Mutational analysis of a minibinder against aspartate kinase

The starting design is a 68-residue minibinder that lays its first strand alongside a strand of the target, an aspartate kinase from a bioreactor metagenome. All structures here are computed, and every statement about binding is a prediction drawn from a modelled interface, not a measurement.

Target sequence: MFAQGALRAAKFLVGKKSGLYNMKNVVTEHDAASRLFSLENQAAVIIRSFAKEDAFASRVFDVIAEHGVFVDMIACSEPDEQSLSIGFSLNESELSEALNAINELTRNGYGCDIRTRSDLTKLTLEGTGMALQHGVASQLFSTLRKENIHIWLITTSETRIEFCVESVHALRAADAIRQQFHIG

Starting design: SDISVIFLNFKGNNYTIILDEDTGDFVVLLGDKEITAQQAYEKVKEDFEKFPKAFRELLERVLELEAQ

A model of the two together, with the target as the first chain:
């Protein structure tokens, strides 16, 4: 029934005007998240260029690819007007080769500051309404905050939130998330 | 592991500093040659303030560790 969800939402919204619903019912009615996956043996890499250059990010990923390294969870930002920050994750077994590639890139110019963290597990929270559901990311952060579990990287798309936690905390994080989001 | 890395070309010299934040182990390279933190400092000291802040801070940290 393609319209079943819309009908349920309409009935729920009518109750809103009369005060018949609560936040628990709204989350349950939206069916925002349905699956949780984990991928062990991950590392995070955070790169800051010493000077902002338009092509720096593309050049970094070009040399990483030329070295046969697969990267994931890509993010770029400008922490200030003078620099560019690049973050990504990868299997920790490829971390040394990724650093070799970046080193070769920077030898003929100014360089970069890199911070890496290994012993991470990537968790993927997946659902059909992830990007359309207000509050799913907030509930995720709240759940992990209550467990005192740090998030190293996070990316979102229309159907998933992916994030890295220290592997020693990964089972506890997964259990708390499954409980909060009512997953298997 | 929690690792800090600098790759920097300054006036034609390629500097590499790698520090394992958890263990305090480090390596310093000039080009492809491993050198001591003190040797790196002697190389850069007359231009030290022209180096990026991140480079200066990481070199000072490994100098302190080497002296222990």
């Amino acid at each position: 029934m393609f319209a079943q969800g819309a009908l349920r939402a309409a009935k729920f919204l009518v109750g809103k005007k009369s005060g018949l619903y609560n936040m628990k019912n709204v989350v349950t009615e939206h069916d925002a998240a349905s699956r949780l996956f984990s991928l062990e043996n991950q590392a995070a890499v955070i790169i800051r260029s010493f000077a902002k250059e338009d092509a720096f990010a593309s050049r970094v990923f070009d040399v990483i690819a030329e070295h046969g390294v697969f990267v994931d969870m890509i993010a770029c930002s400008e922490p200030d007007e003078q620099s560019l920050s690049i973050g990504f994750s990868l299997n920790e077994s490829e971390l040394s080769e990724a650093l070799n590639a970046i080193n070769e890139l920077t030898r003929n110019g100014y360089g970069c500051d890199i911070r890496t963290r290994s012993d991470l597990t990537k968790l993927t929270l997946e659902g059909t309404g992830m990007a359309l559901q207000h509050g799913v990311a907030s509930q995720l952060f709240s759940t992990l905050r209550k467990e005192n579990i740090h998030i190293w990287l996070i990316t979102t798309s229309e159907t998933r939130i992916e994030f890295c936690v220290e592997s020693v905390h990964a089972l506890r994080a997964a259990d708390a998330i499954r409980q909060q989001f009512h997953i298997g | 592991s929690d690792i800090s890395v600098i790759f920097l070309n300054f006036k034609g010299n390629n500097y590499t500093i790698i520090l394992d934040e958890d263990t305090g182990d480090f390596v310093v390279l000039l080009g492809d040659k491993e050198i001591t933190a003190q040797q790196a400092y002697e190389k850069v000291k007359e231009d030290f303030e022209k180096f990026p802040k991140a480079f200066r801070e990481l070199l000072e940290r490994v100098l302190e560790l080497e002296a222990q």

Binder residues Ser1, Ile3, Val5 and Phe7 pair their backbones with target Ser118, Thr116, Ile114 and Cys112, respectively. Phe7 also packs against Ile114 and the target helix running from Leu99 to Asn108. Binder Ile6, Leu8, Pro52 and Ala54 gather around target Phe50, while binder Asp2 and Asp32 form salt bridges with target Arg115 and Arg107. Each variant is made from, and compared with, the best design so far, called the working design.

1. Asn14His moves predicted binding sharply upward. On the binder's second strand, Asn14 only packs against target Arg107. Histidine keeps that contact and adds hydrogen bonds to Asn103 and Thr106, suggesting that its ring presents polar atoms to the target helix more effectively than the amide. Binder Ser1 also gains a hydrogen bond to target Ser118, while Phe7 loses contact with target Leu99. This variant becomes the working design.

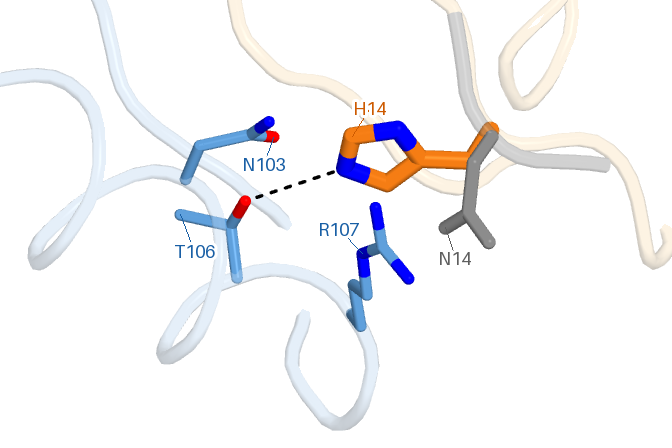
Asn14His beside target Asn103, Thr106 and Arg107, with the old side chain gray, the new one orange and target residues blue, as in all close-ups. Dashes in these pictures mark polar contacts in a single prediction; some don't hold up in repeat predictions, and the text doesn't count them.

2. The model says that Asn9Gln with Glu21Gln greatly weakens the interface, and it finds no reliable placement for the binder. Asn9, on the first strand, hydrogen-bonds to the backbone of target Thr106, Arg107, Gly109 and Tyr110, and the loop residue Glu21 rests against target Arg115. A longer amide may overshoot those backbone groups, but the loss of charge at position 21 could also matter. Neither mutation is kept.

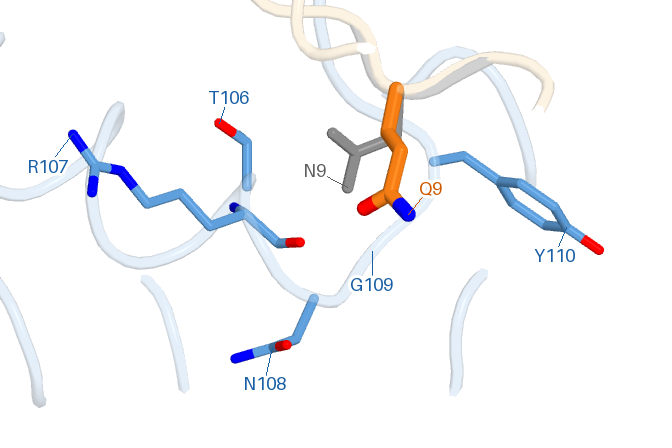
Asn9Gln, overlaid on the working design's pose, with target Thr106 through Tyr110.

3. Given Leu8Ile and Glu21Asp, the model expects much diminished binding. Isoleucine packs on target Phe50 as leucine does, but the shorter Asp21 hardly reaches target Arg115. Hydrogen bonds from binder Ser1 to Ser118 and from His14 to Asn103 also disappear. Either the altered branching or the shorter reach could be responsible, and both mutations are dropped.

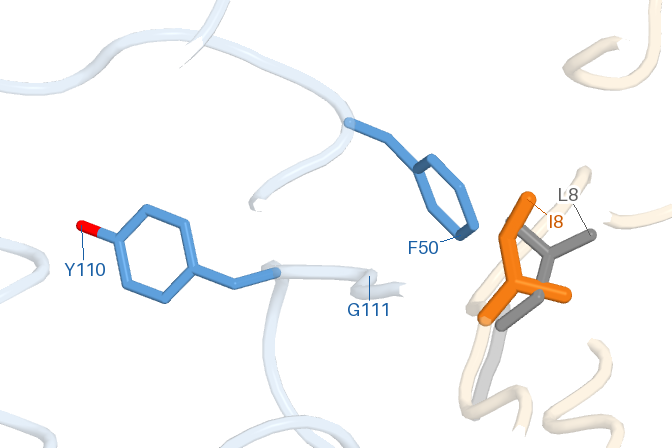
Leu8Ile with target Phe50, Tyr110 and Gly111.

4. The variant combining Asp2Ser and Ile6Met is predicted to bind far less avidly than the working design. Ser2 gives up the salt bridge to target Arg115 and only grazes Thr116 and Arg117. Met6 keeps the contact with target Phe50 and adds Asp113, while His14 loses its bond to Asn103. The missing charge pair may contribute, as may replacing a strand-favoring branched residue with a flexible one. The pair is discarded.

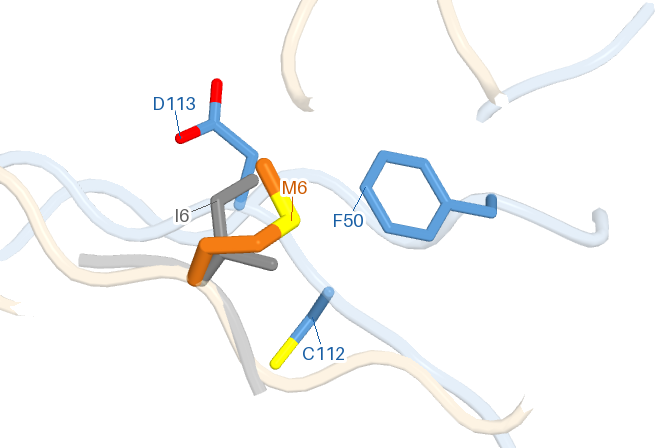
Ile6Met with target Phe50, Cys112 and Asp113.

5. Ser4Leu is, by prediction, a large setback. Ser4, in the binder's first strand, scarcely meets target Ile114 and Arg115. Leucine packs against Arg115, but the Ser1 and His14 hydrogen bonds to target Ser118 and Asn103 are lost. A purely hydrocarbon side chain is plausibly a poor match for a strand face bearing the charges of Asp113 and Arg115. Serine stays.

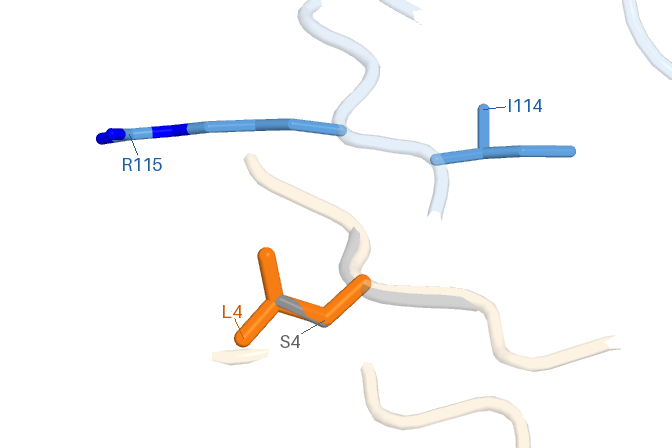
Ser4Leu with target Ile114 and Arg115.

6. Carrying Asn9Leu and Glu21Asp, the binder is expected to attach much less firmly, and no dependable complex emerges. Leucine cannot reproduce the side-chain hydrogen bonds of Asn9 to the backbone at the end of the target helix, and aspartate has less reach toward target Arg115. Glu21Asp still allows a complex in variant 3, which casts suspicion on position 9 without isolating it. The working design is unchanged.

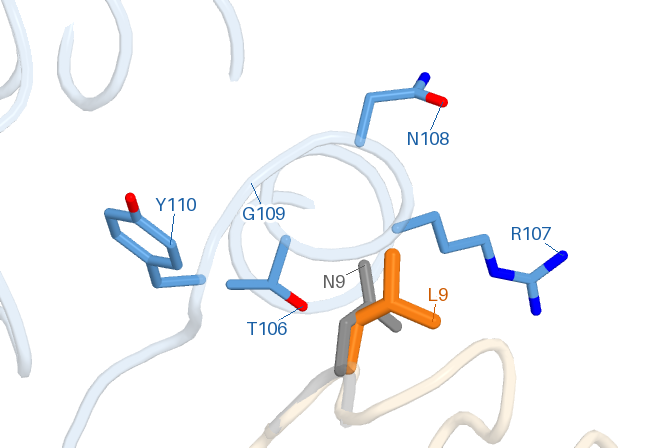
Asn9Leu, superposed on the working design's pose, with target Thr106 through Tyr110.

7. With Asp2Tyr and Ser4Arg, the direction of predicted binding is upward. Tyr2 replaces the salt bridge to target Arg115 with a hydrogen bond. Arg4 forms a new salt bridge with target Asp113 and packs along Arg115, apparently gaining enough to offset the nearby like charge. The backbone of binder Ile3 adds a hydrogen bond to target Thr116, while His14 gives up its bond to Asn103, which is evidently dispensable here. Both mutations enter the working design.

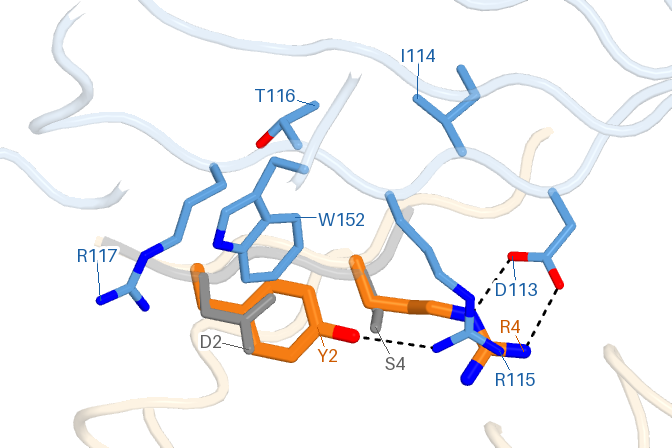
Asp2Tyr and Ser4Arg with target Asp113 through Arg117 and Trp152.

8. According to the model, Ile3Leu leaves the interface about as strong as before. Leucine preserves the backbone pairing with target Thr116, although the additional hydrogen bond to that residue goes, and binder His14 regains its bond to Asn103. Position 3 seems to contribute mainly through its main chain, which the two isomers share. Ile3 is retained.

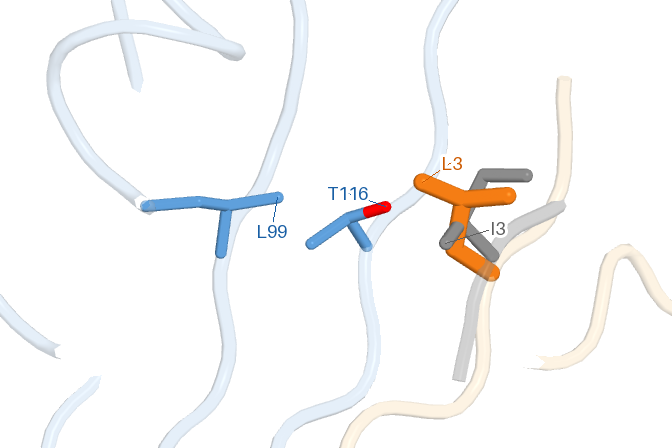
Ile3Leu with target Leu99 and Thr116.

9. Given Ser1Arg and Leu8Ala, expected binding is essentially unaltered. At the binder's N-terminus, arginine keeps the backbone bonds to target Ser118 and Asp119 but loses the serine side-chain bond. Ala8 makes only glancing contact with target Phe50 and Gly111. Elsewhere, binder Ala54 packs on Asp113, and Asn9 shifts a hydrogen bond from the Arg107 backbone to that of Thr106. Unless the mutations offset each other, neither original side chain appears essential. They are not carried forward.

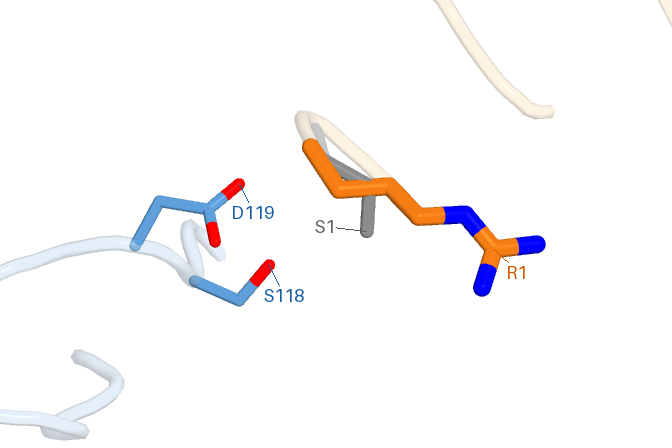
Ser1Arg with target Ser118 and Asp119.

10. The Tyr2Asp and Arg4Lys variant is likely, in the model, to bind far less avidly than the working design. Asp2 restores the salt bridge to target Arg115, but Lys4 merely brushes Ile114, losing both the bridge to Asp113 and the packing on Arg115. Binder Ile3 also loses its extra bond to Thr116. Positive charge alone may be insufficient at position 4, although the simultaneous change at position 2 clouds that inference. Tyr2 and Arg4 remain.

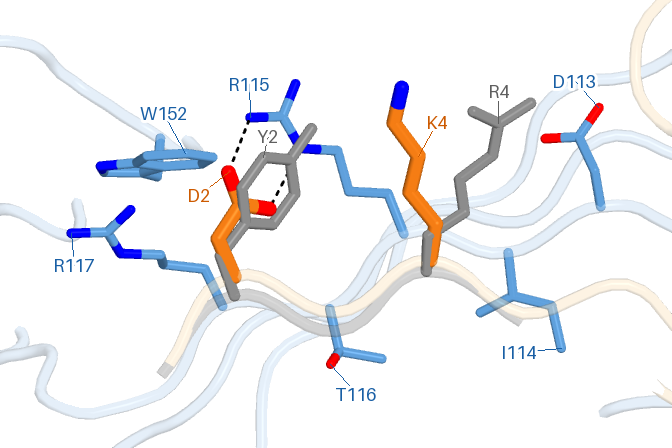
Tyr2Asp and Arg4Lys with target Asp113 through Arg117 and Trp152.

11. The prediction for Pro52Tyr is a severe setback, with no credible docked arrangement. Pro52 lies in a binder loop and packs against target Phe50. Tyrosine is much larger and lacks proline's backbone constraint, so crowding or a change in loop shape is plausible, though there are no new contacts to inspect. Proline is kept.

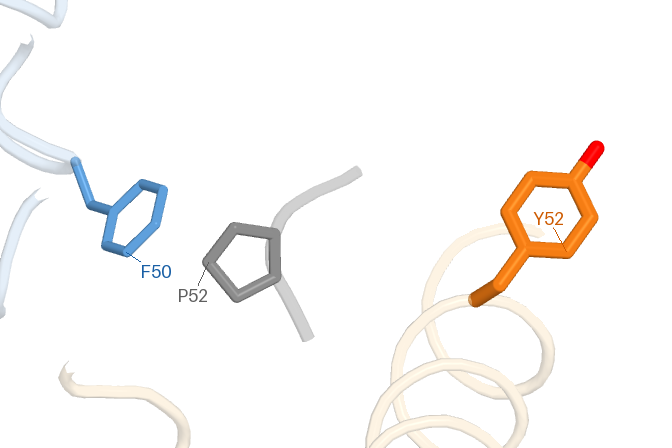
Pro52Tyr, placed on the working design's pose, with target Phe50.

12. Carrying Arg4Ser, the binder is predicted to attach far less firmly. Serine hydrogen-bonds to and packs against target Arg115, but the salt bridge with Asp113 is gone, as is the extra bond from Ile3 to Thr116. New contacts from binder Asn9 to Tyr110 and from Ala54 to Asp113 do not compensate. Because Tyr2 is still present, this reversion isolates the value of Arg4 and suggests that it drives the gain in variant 7. Arginine stays.

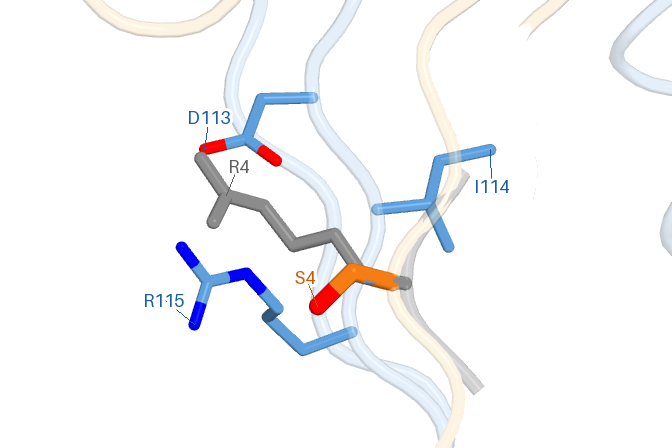
Arg4Ser with target Asp113, Ile114 and Arg115.

13. Ile3Asn shifts predicted binding in neither direction to any real extent. The backbone pairing with target Thr116 survives and the extra bond does not, while binder Asn9 and His14 gain hydrogen bonds to Thr106 and Asn103, respectively. Tolerance of a polar residue supports a main-chain role for position 3. The mutation is not adopted.

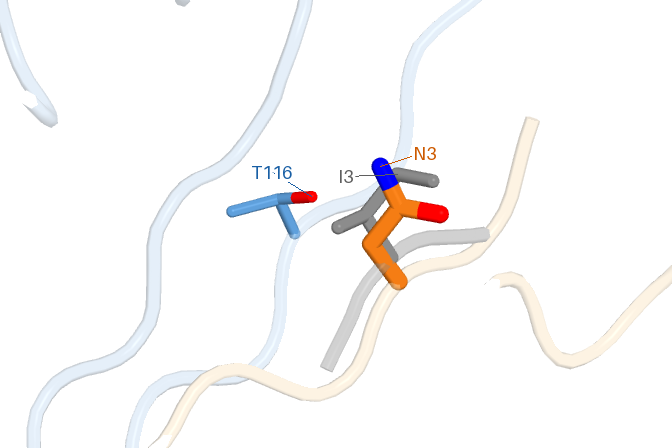
Ile3Asn with target Thr116.

14. The model says that Tyr2Ser leaves the strength of the interface intact. The hydrogen bond to target Arg115 gives way to one with Arg117, and binder Glu21 now forms a salt bridge with Arg115. With Arg4 present, the aromatic ring thus seems unnecessary, perhaps because a small polar group can also find an arginine partner. Without a gain, the working design keeps Tyr2.

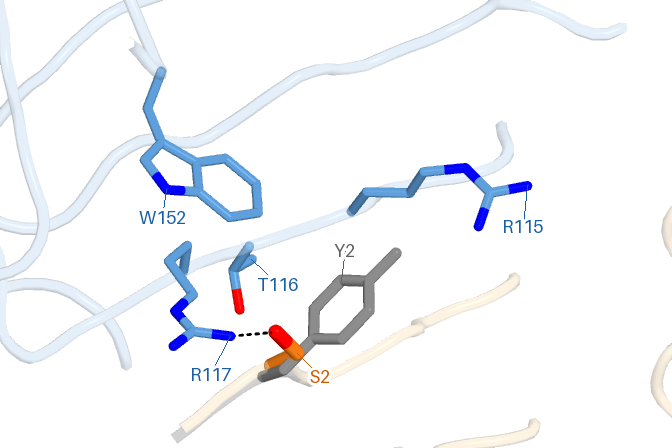
Tyr2Ser with target Arg115, Thr116, Arg117 and Trp152.

15. Given Ile3Thr and Thr16Ser, the model expects much the same binding. Thr3 maintains the backbone pairing with target Thr116, again without the extra bond. On the binder's second strand, Ser16 hydrogen-bonds to target Asn103, which Thr16 only skims. An exposed hydrogen bond may be worth little when water can satisfy the same groups. Neither mutation is retained.

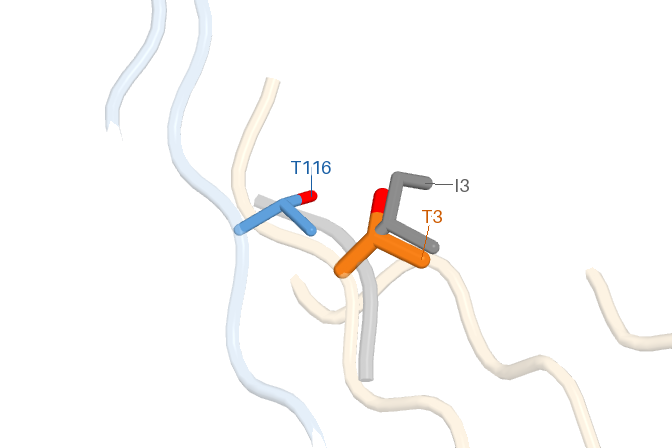
Ile3Thr with target Thr116.

16. The Ile6Asp variant is predicted to bind much less avidly than the working design, and its position on the target is unresolved. Ile6 packs against target Phe50 and Asp113. Aspartate would remove that hydrophobic cover and put a negative charge beside another, a likely source of the loss. Isoleucine remains.

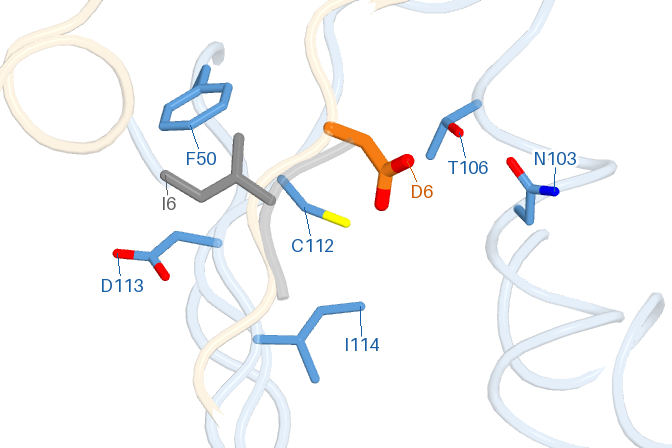
Ile6Asp, set on the working design's pose, with target Phe50, Asn103, Thr106 and Cys112 through Ile114.

17. Pro52Phe amounts to a large predicted setback, again without a trustworthy complex. Phenylalanine gives the same result as tyrosine, so the hydroxyl is unlikely to be the problem. The contact with target Phe50 more probably depends on proline's compactness or its hold on the binder loop. The mutation is rejected.

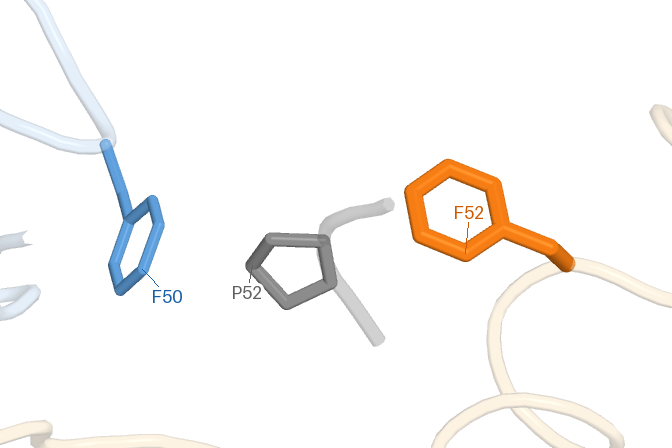
Pro52Phe, overlaid on the working design's pose, with target Phe50.

18. Carrying Arg4Lys and Asp22Glu, the binder is expected to attach less firmly. Lys4 sits near the like charge of target Arg115 without bridging to Asp113, and Ile3 loses its extra bond to Thr116. In a binder loop, the longer Glu22 forms a salt bridge with target Arg117, which Asp22 hardly reaches, and Leu8 and Asn9 add contacts around Tyr110 and Thr106. These gains may soften the loss, but Glu22 is not tested alone. Neither mutation is kept.

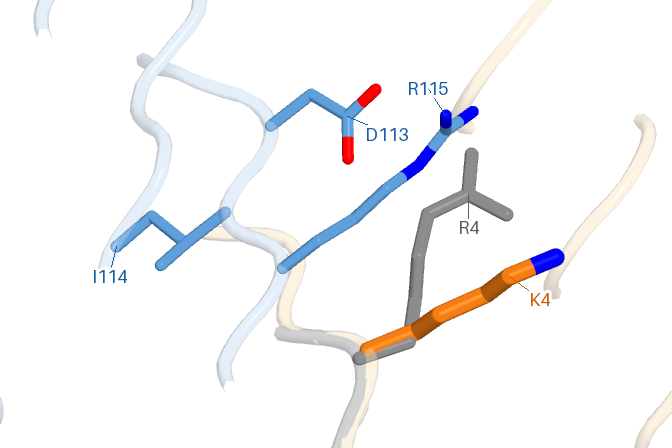
Arg4Lys with target Asp113, Ile114 and Arg115.

The best design overall is variant 7, which carries Asp2Tyr, Ser4Arg and Asn14His. Its interface is modelled with confidence, and its predicted binding is far better than that of the starting design.

Final design: SYIRVIFLNFKGNHYTIILDEDTGDFVVLLGDKEITAQQAYEKVKEDFEKFPKAFRELLERVLELEAQ

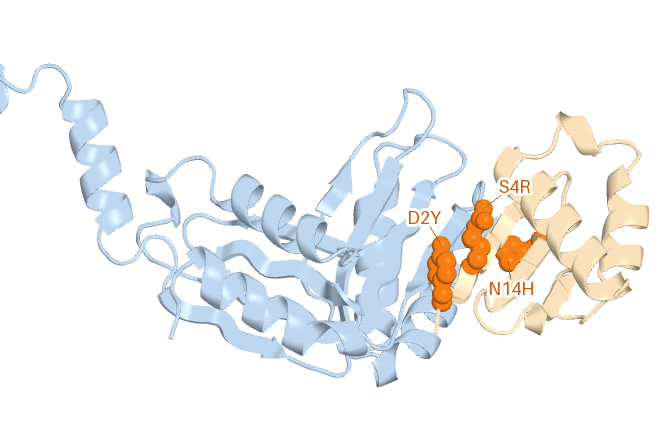
The final complex, with the target pale blue, the binder pale orange and side chains that differ from the start as orange spheres.

For this target, the predictions favor a binder strand that pairs through positions 1, 3, 5 and 7 with the target backbone from Ser118 to Cys112. Val5 and Phe7 supply hydrophobic packing on target Ile114 and the adjoining helix, and Asp32 bridges to Arg107, although none of these three is varied. The clearest preferences are for histidine at binder position 14, hydrogen-bonding to the helix, and arginine at position 4, reaching Asp113 while lying along Arg115. Around target Phe50, the predictions favor hydrophobic Ile6 and compact Pro52. Asn9 and Glu21 are best preserved, with the caveat that neither is changed alone.

Position 3 accepts hydrophobic and polar side chains, position 2 accepts tyrosine or serine when Arg4 is present, and positions 1 and 8 tolerate arginine and alanine together. The predictions disfavor an acid at position 6, aromatic residues at position 52, and serine or leucine at position 4, where lysine also fares poorly in both combinations tried.